The target is a MarR family winged helix-turn-helix transcriptional regulator from Neptunomonas.

Target sequence: MTNTSTLSPIDERLCFALYSTSQAIIKKYKKSLAKLNMTYPQYLAYLVLSGQDSMIVKDLGQALYLDSATLTPLLKRMEQSGLVTRQRASDDERKVMISLTPKAKALHDDIATIQKEVACSTGLAPECFNALLTQLHDLNQQLRTPQADTTPCS

Starting minibinder: SEERERLEFFLRMDFLLREMIRAIDAGDEAAFRRYHRRFAEEGDDSTEELAMHISQILRLNSGDKAGMFATIRAMLVPFRAEMRRDFFQ

All structures and outcomes described here are computed predictions, unverified by measurement.

## E41->L/S55->P

E41->L/S55->P is predicted to bind far more weakly than the starting design. Originally, binder E41 in helix 2 rests on target P73, while binder S55 in helix 3 touches target T70 and hydrogen-bonds to the D67 backbone. The variant cannot be placed reliably on the target. Proline may disrupt the helix, though neither edit is tested alone.

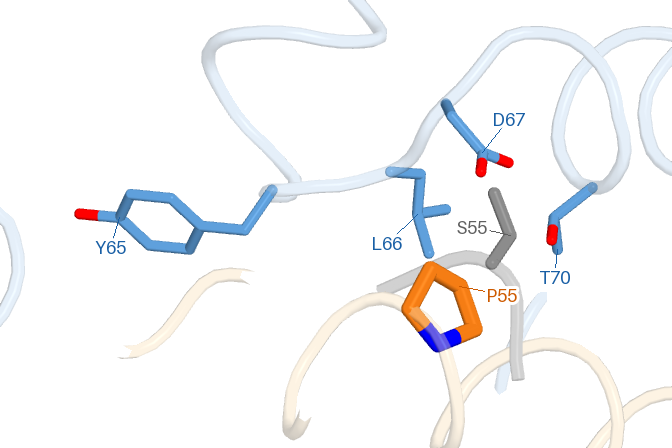
S55->P near target Y65, L66, D67 and T70, with the old side chain gray, the new one orange and target residues blue. Throughout, dashed lines are the polar contacts of just the one model drawn; only those that persist from model to model count as bonds in the text.

## D44->V

Placed in the running best, still the starting design, D44->V shifts predicted binding unfavorably. Either side chain at this loop position only grazes target R77, but neighboring binder D45 loses its packing on target T39. Aspartate may help shape the loop leading into helix 3.

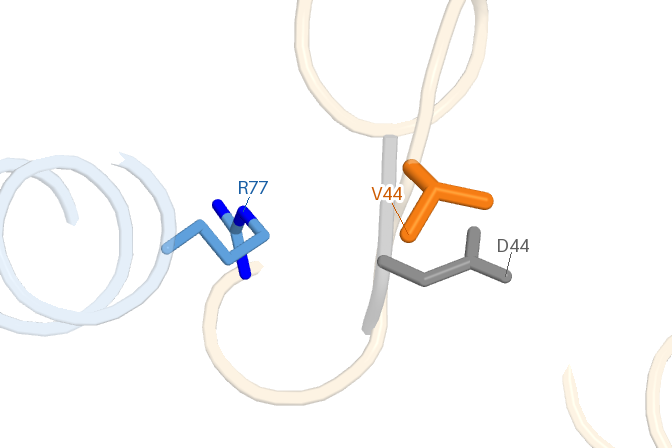
D44->V near target R77.

## A40->Q/G43->V

A40->Q/G43->V is probably a worse binder than the running best. In helix 2, glutamine replaces alanine's packing on target T70 with hydrogen bonds to D67 and T70 and contact with A69, which binder R37 stops touching. Valine keeps glycine's backbone hydrogen bond to target R77. The contacts leave the decline unexplained, though valine might strain the loop.

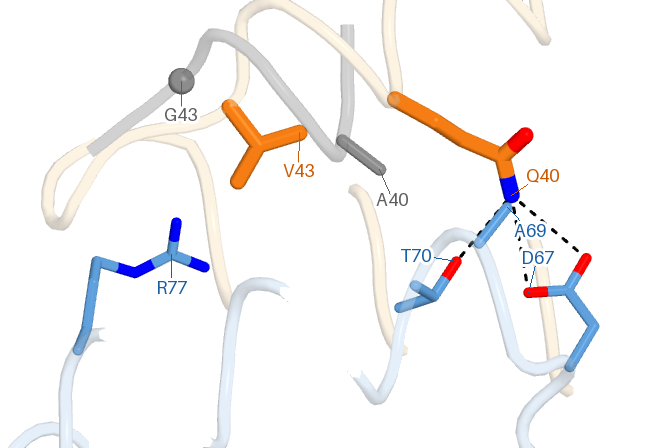
A40->Q/G43->V with target D67, A69, T70 and R77.

## S55->Y

The S55->Y variant should bind much less tightly than the running best. Tyrosine keeps the hydrogen bond to the target's D67 backbone and spreads across Y65, L66, D67 and T70. However, binder Q56, R59 and L60 each lose a contact with target Y65 or L66, suggesting that the ring crowds its neighbors away.

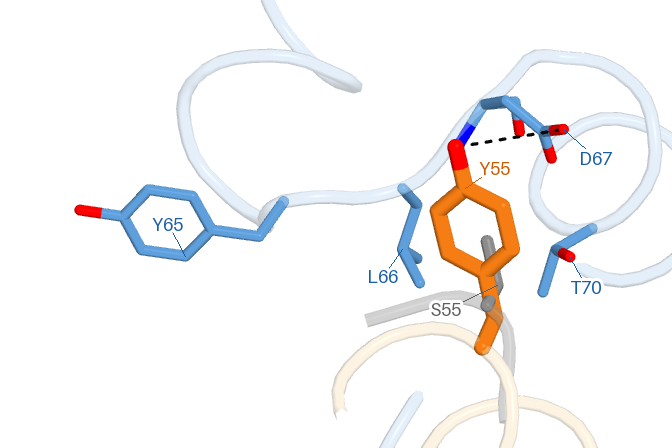
S55->Y with target Y65, L66, D67 and T70.

## D45->E/E49->K

With D45->E/E49->K, predicted affinity falls sharply. In the running best, both helix 3 residues engage the target: D45 touches T39 and hydrogen-bonds to Q42, while E49 touches P41 and forms a salt bridge with K30. The variant has no dependable bound arrangement. Lysine could repel target K30, but the longer acid at 45 may also contribute.

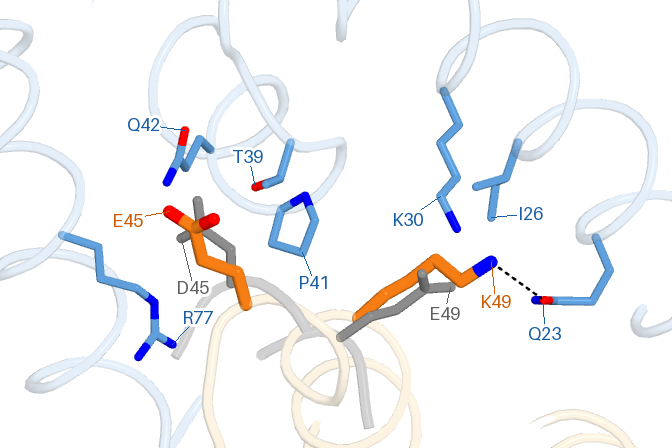
D45->E/E49->K near target K30, T39, P41 and Q42.

## R59->Q/N61->P

R59->Q/N61->P shifts predicted binding favorably and becomes the running best. Binder R59, at the end of helix 3, packs on target Y65 and hydrogen-bonds to the L66 backbone; glutamine only brushes this region, and binder L60 leaves Y65. In the following loop, proline packs on target R144, where asparagine has no lasting contact. A stiffer loop or less positive charge near R144 could help, but the two effects cannot be separated.

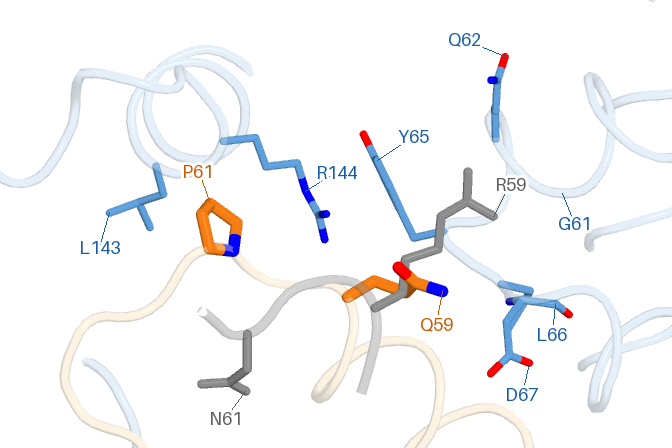
R59->Q/N61->P with target Y65, L66, D67 and R144.

## E48->T

E48->T is probably a far worse binder than the running best. From helix 3, glutamate hydrogen-bonds to target T39, packs on P41, L74 and R77, and forms a salt bridge with R77. Threonine manages only P41 packing and a hydrogen bond to R77. Binder Q59 gains a bond to the target's Y65 backbone, but binder D45 loses its bond to target Q42. Both length and charge appear to matter here.

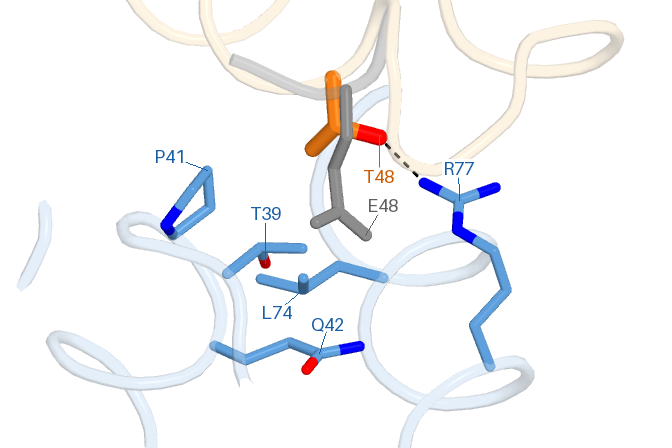
E48->T with target T39, P41, Q42, L74 and R77.

## E49->T/S55->I

The E49->T/S55->I variant should bind far less tightly than the running best. Threonine still touches target P41 but gives up K30 and the salt bridge. Isoleucine packs on target L66, D67 and T70, yet cannot replace serine's hydrogen bonds, which in the running best reach both the backbone and side chain of D67. Either polar loss could be costly.

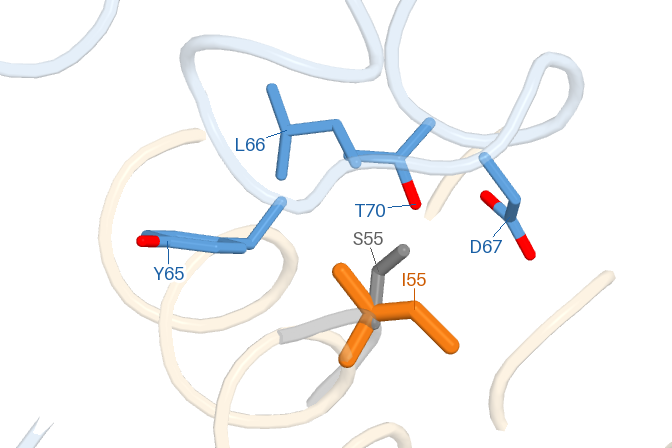
S55->I with target Y65, L66, D67 and T70.

## H36->Y

H36->Y improves predicted affinity and is carried forward. Histidine, in helix 2, hardly reaches target T70. The longer tyrosine hydrogen-bonds to D67 and T70 and packs on D67 and A69. The binder also gains a backbone hydrogen bond between A51 and target T70, and S55 now touches target L66. The ring and hydroxyl seem to secure a patch that histidine leaves loose.

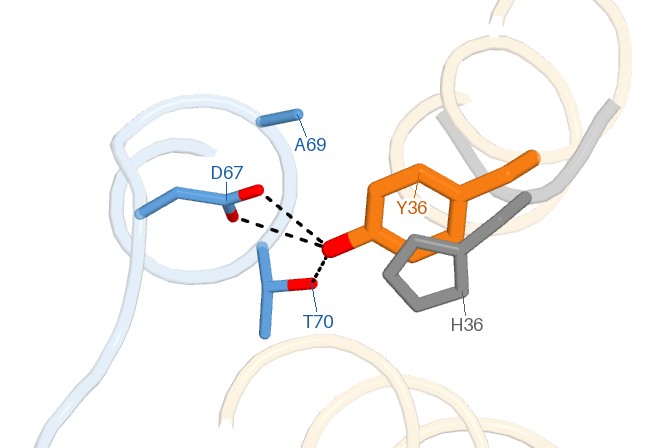
H36->Y with target D67, A69 and T70.

## Q56->M/M75->L

Added to the running best, Q56->M/M75->L shifts predicted binding favorably, and both edits are kept. In helix 3, methionine gives up glutamine's hydrogen bond to the target's L64 backbone but still packs on Y65 and L66, nonpolar neighbors that plausibly suit it. Binder position 75, in helix 4, makes no lasting target contact with either side chain, although it could act through the fold. Neither edit can claim the gain alone.

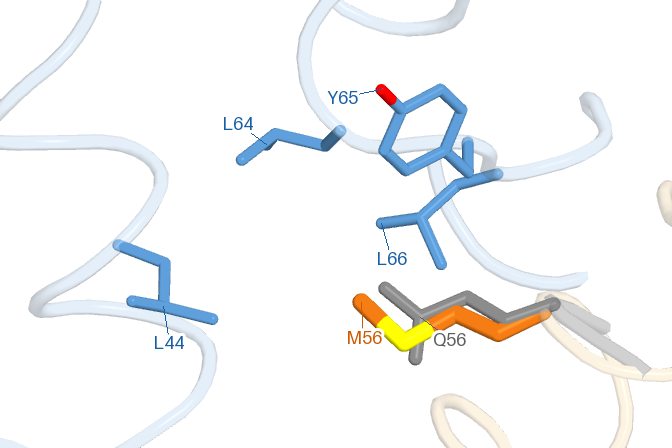
Q56->M with target L44, L64, Y65 and L66.

## S55->A

S55->A is probably a much worse binder than the running best. Without the hydroxyl, both hydrogen bonds to target D67 disappear, along with L66 packing, leaving only T70. Binder Y36 also loses target D67 and A69. Alongside the bulkier replacements, this suggests that position 55 needs both small size and hydrogen bonding.

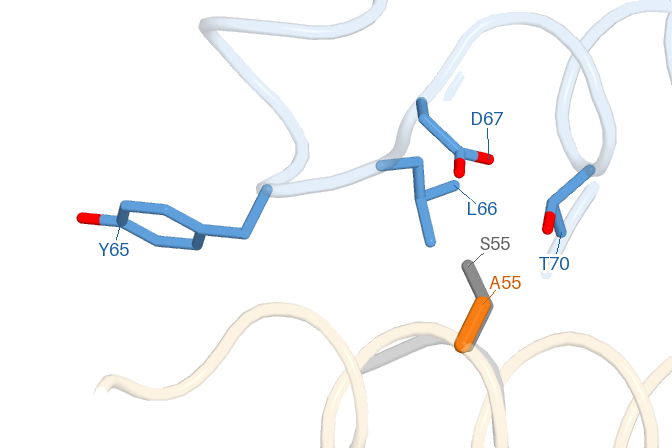
S55->A with target Y65, L66, D67 and T70.

## L58->R

The L58->R variant should bind less tightly than the running best. Leucine in helix 3 only skims target D67, whereas arginine forms a salt bridge with it. Meanwhile, binder Y36 loses target A69 and binder E41 loses target P73. The new charge pair may come at the expense of helix 2's fit.

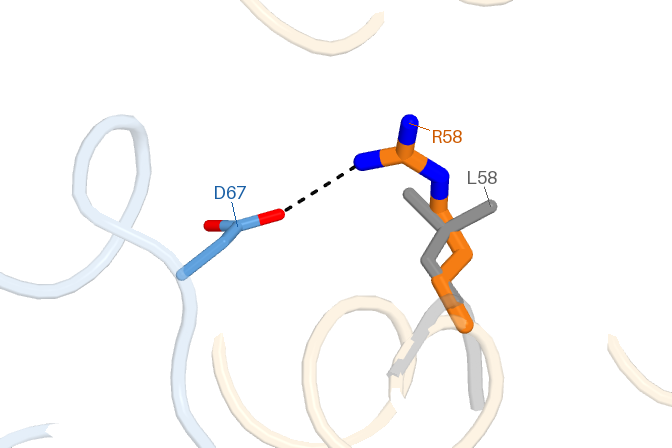
L58->R with target D67.

## D45->N/E48->N

Predicted affinity drops steeply with D45->N/E48->N. Binder N45 still touches target T39 but lacks aspartate's hydrogen bond to Q42. Binder N48 holds target T39 and P41 but loses L74 and R77, salt bridge included. As with threonine at 48, a short neutral side chain seems a poor substitute for glutamate, though the edit at 45 may share responsibility.

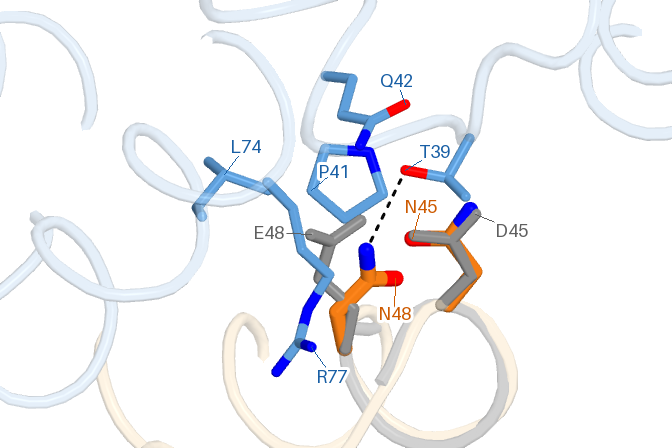
D45->N/E48->N with target T39, P41, Q42, L74 and R77.

## M52->F

M52->F moves predicted binding strongly in the unfavorable direction. Methionine, midway along helix 3, nestles among target Y40, P41, L44 and L66. Phenylalanine keeps all but Y40, while binder Y36 loses target D67 and A69. A rigid ring probably fits this hydrophobic site less well than a flexible chain, displacing the binder.

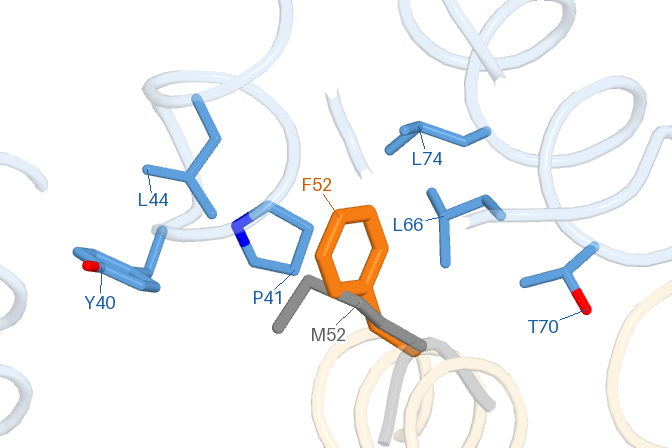
M52->F with target Y40, P41, L44 and L66.

## D44->W/E49->M

D44->W/E49->M is probably a far worse binder than the running best. Tryptophan packs on target R77, which aspartate only grazes, and methionine trades the K30 salt bridge for packing on target I26, Y40 and P41. Binder D45 loses both target T39 and Q42. The added nonpolar contact apparently cannot repay these losses.

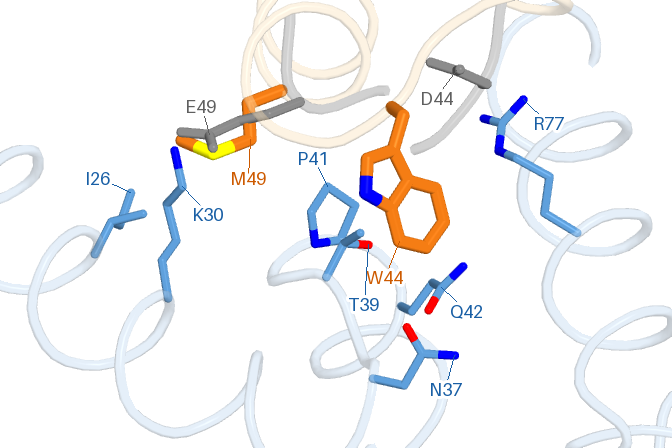
D44->W/E49->M with target I26, K30, P41 and R77.

## D45->A/P61->L

The D45->A/P61->L variant should bind much more weakly than the running best. Alanine abandons target T39 and Q42 and just skims R77, while leucine packs on target C15 instead of R144. Contacts shift elsewhere too: binder A40 gains target A69, binder Q59 and L60 engage target Y65, and binder E41 and Q59 lose target P73 and D67, respectively. Losing the aspartate's hydrogen bond or loosening the loop could each explain the decline.

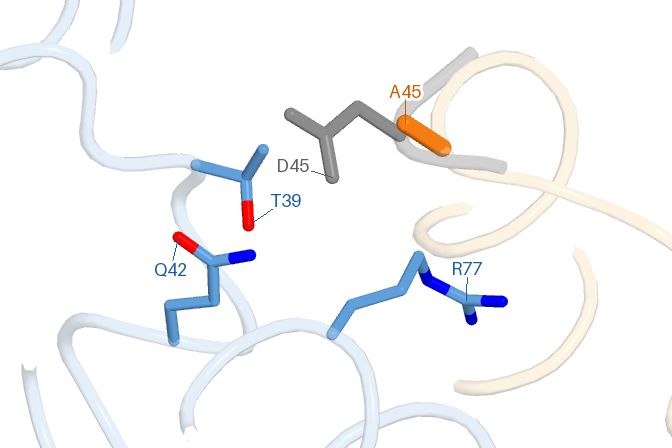
D45->A with target T39, Q42 and R77.

## D44->E/A51->E

D44->E/A51->E lowers predicted affinity relative to the running best. Position 44 remains marginal to target R77. In helix 3, E51 forms a salt bridge with R77 but loses alanine's backbone hydrogen bond to target T70. Despite new contacts from binder A40, E48 and S55, binder Y36 loses target D67 and A69. The larger residue at 51 may unseat the binder, though the loop edit could also matter.

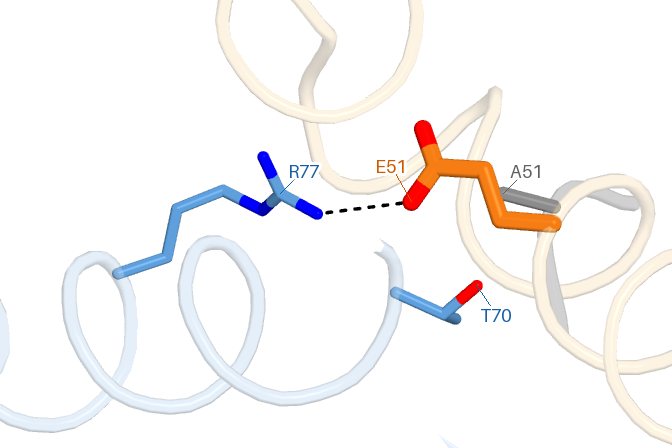
A51->E with target T70 and R77.

## What the target wants

The best design carries H36->Y/Q56->M/R59->Q/N61->P/M75->L. It has a confidently modelled interface and is predicted to bind far better than the start.

Final sequence: SEERERLEFFLRMDFLLREMIRAIDAGDEAAFRRYYRRFAEEGDDSTEELAMHISMILQLPSGDKAGMFATIRALLVPFRAEMRRDFFQ

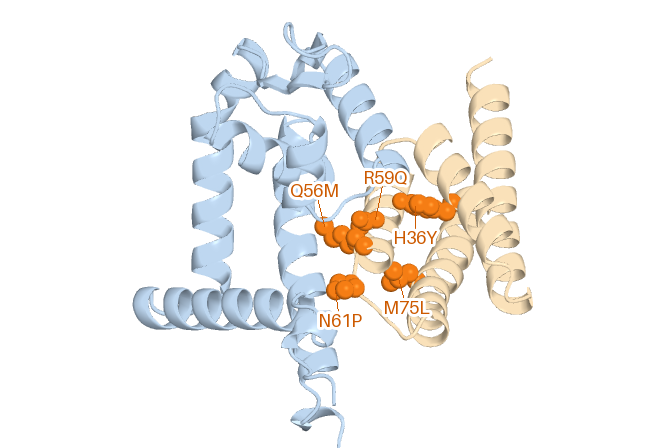
The final complex, with the target pale blue, the binder pale orange and side chains that differ from the start as orange spheres.

The predictions favor an interface carried mainly by the binder's helix 3. One end is acidic: E48 reaches target T39 and R77, supported by D45 at target Q42 and E49 at target K30, although those two are only varied alongside other edits. In the middle, flexible, nonpolar M52 fits among target Y40, P41, L44 and L66. Small, hydroxyl-bearing S55 and helix 2's Y36 together hold target D67 and T70. At the far end, M56 and Q59 lie on target Y65 and L66, and P61 meets target R144, each having arrived in a paired edit.

The predictions disfavor shortening and neutralizing binder E48, putting a ring at 52, and enlarging S55 or removing its hydroxyl. They also favor leaving the loop's G43 and D44 alone. Extra packing or a new salt bridge brings no predicted benefit in the variants where established contacts, such as those of Y36, give way.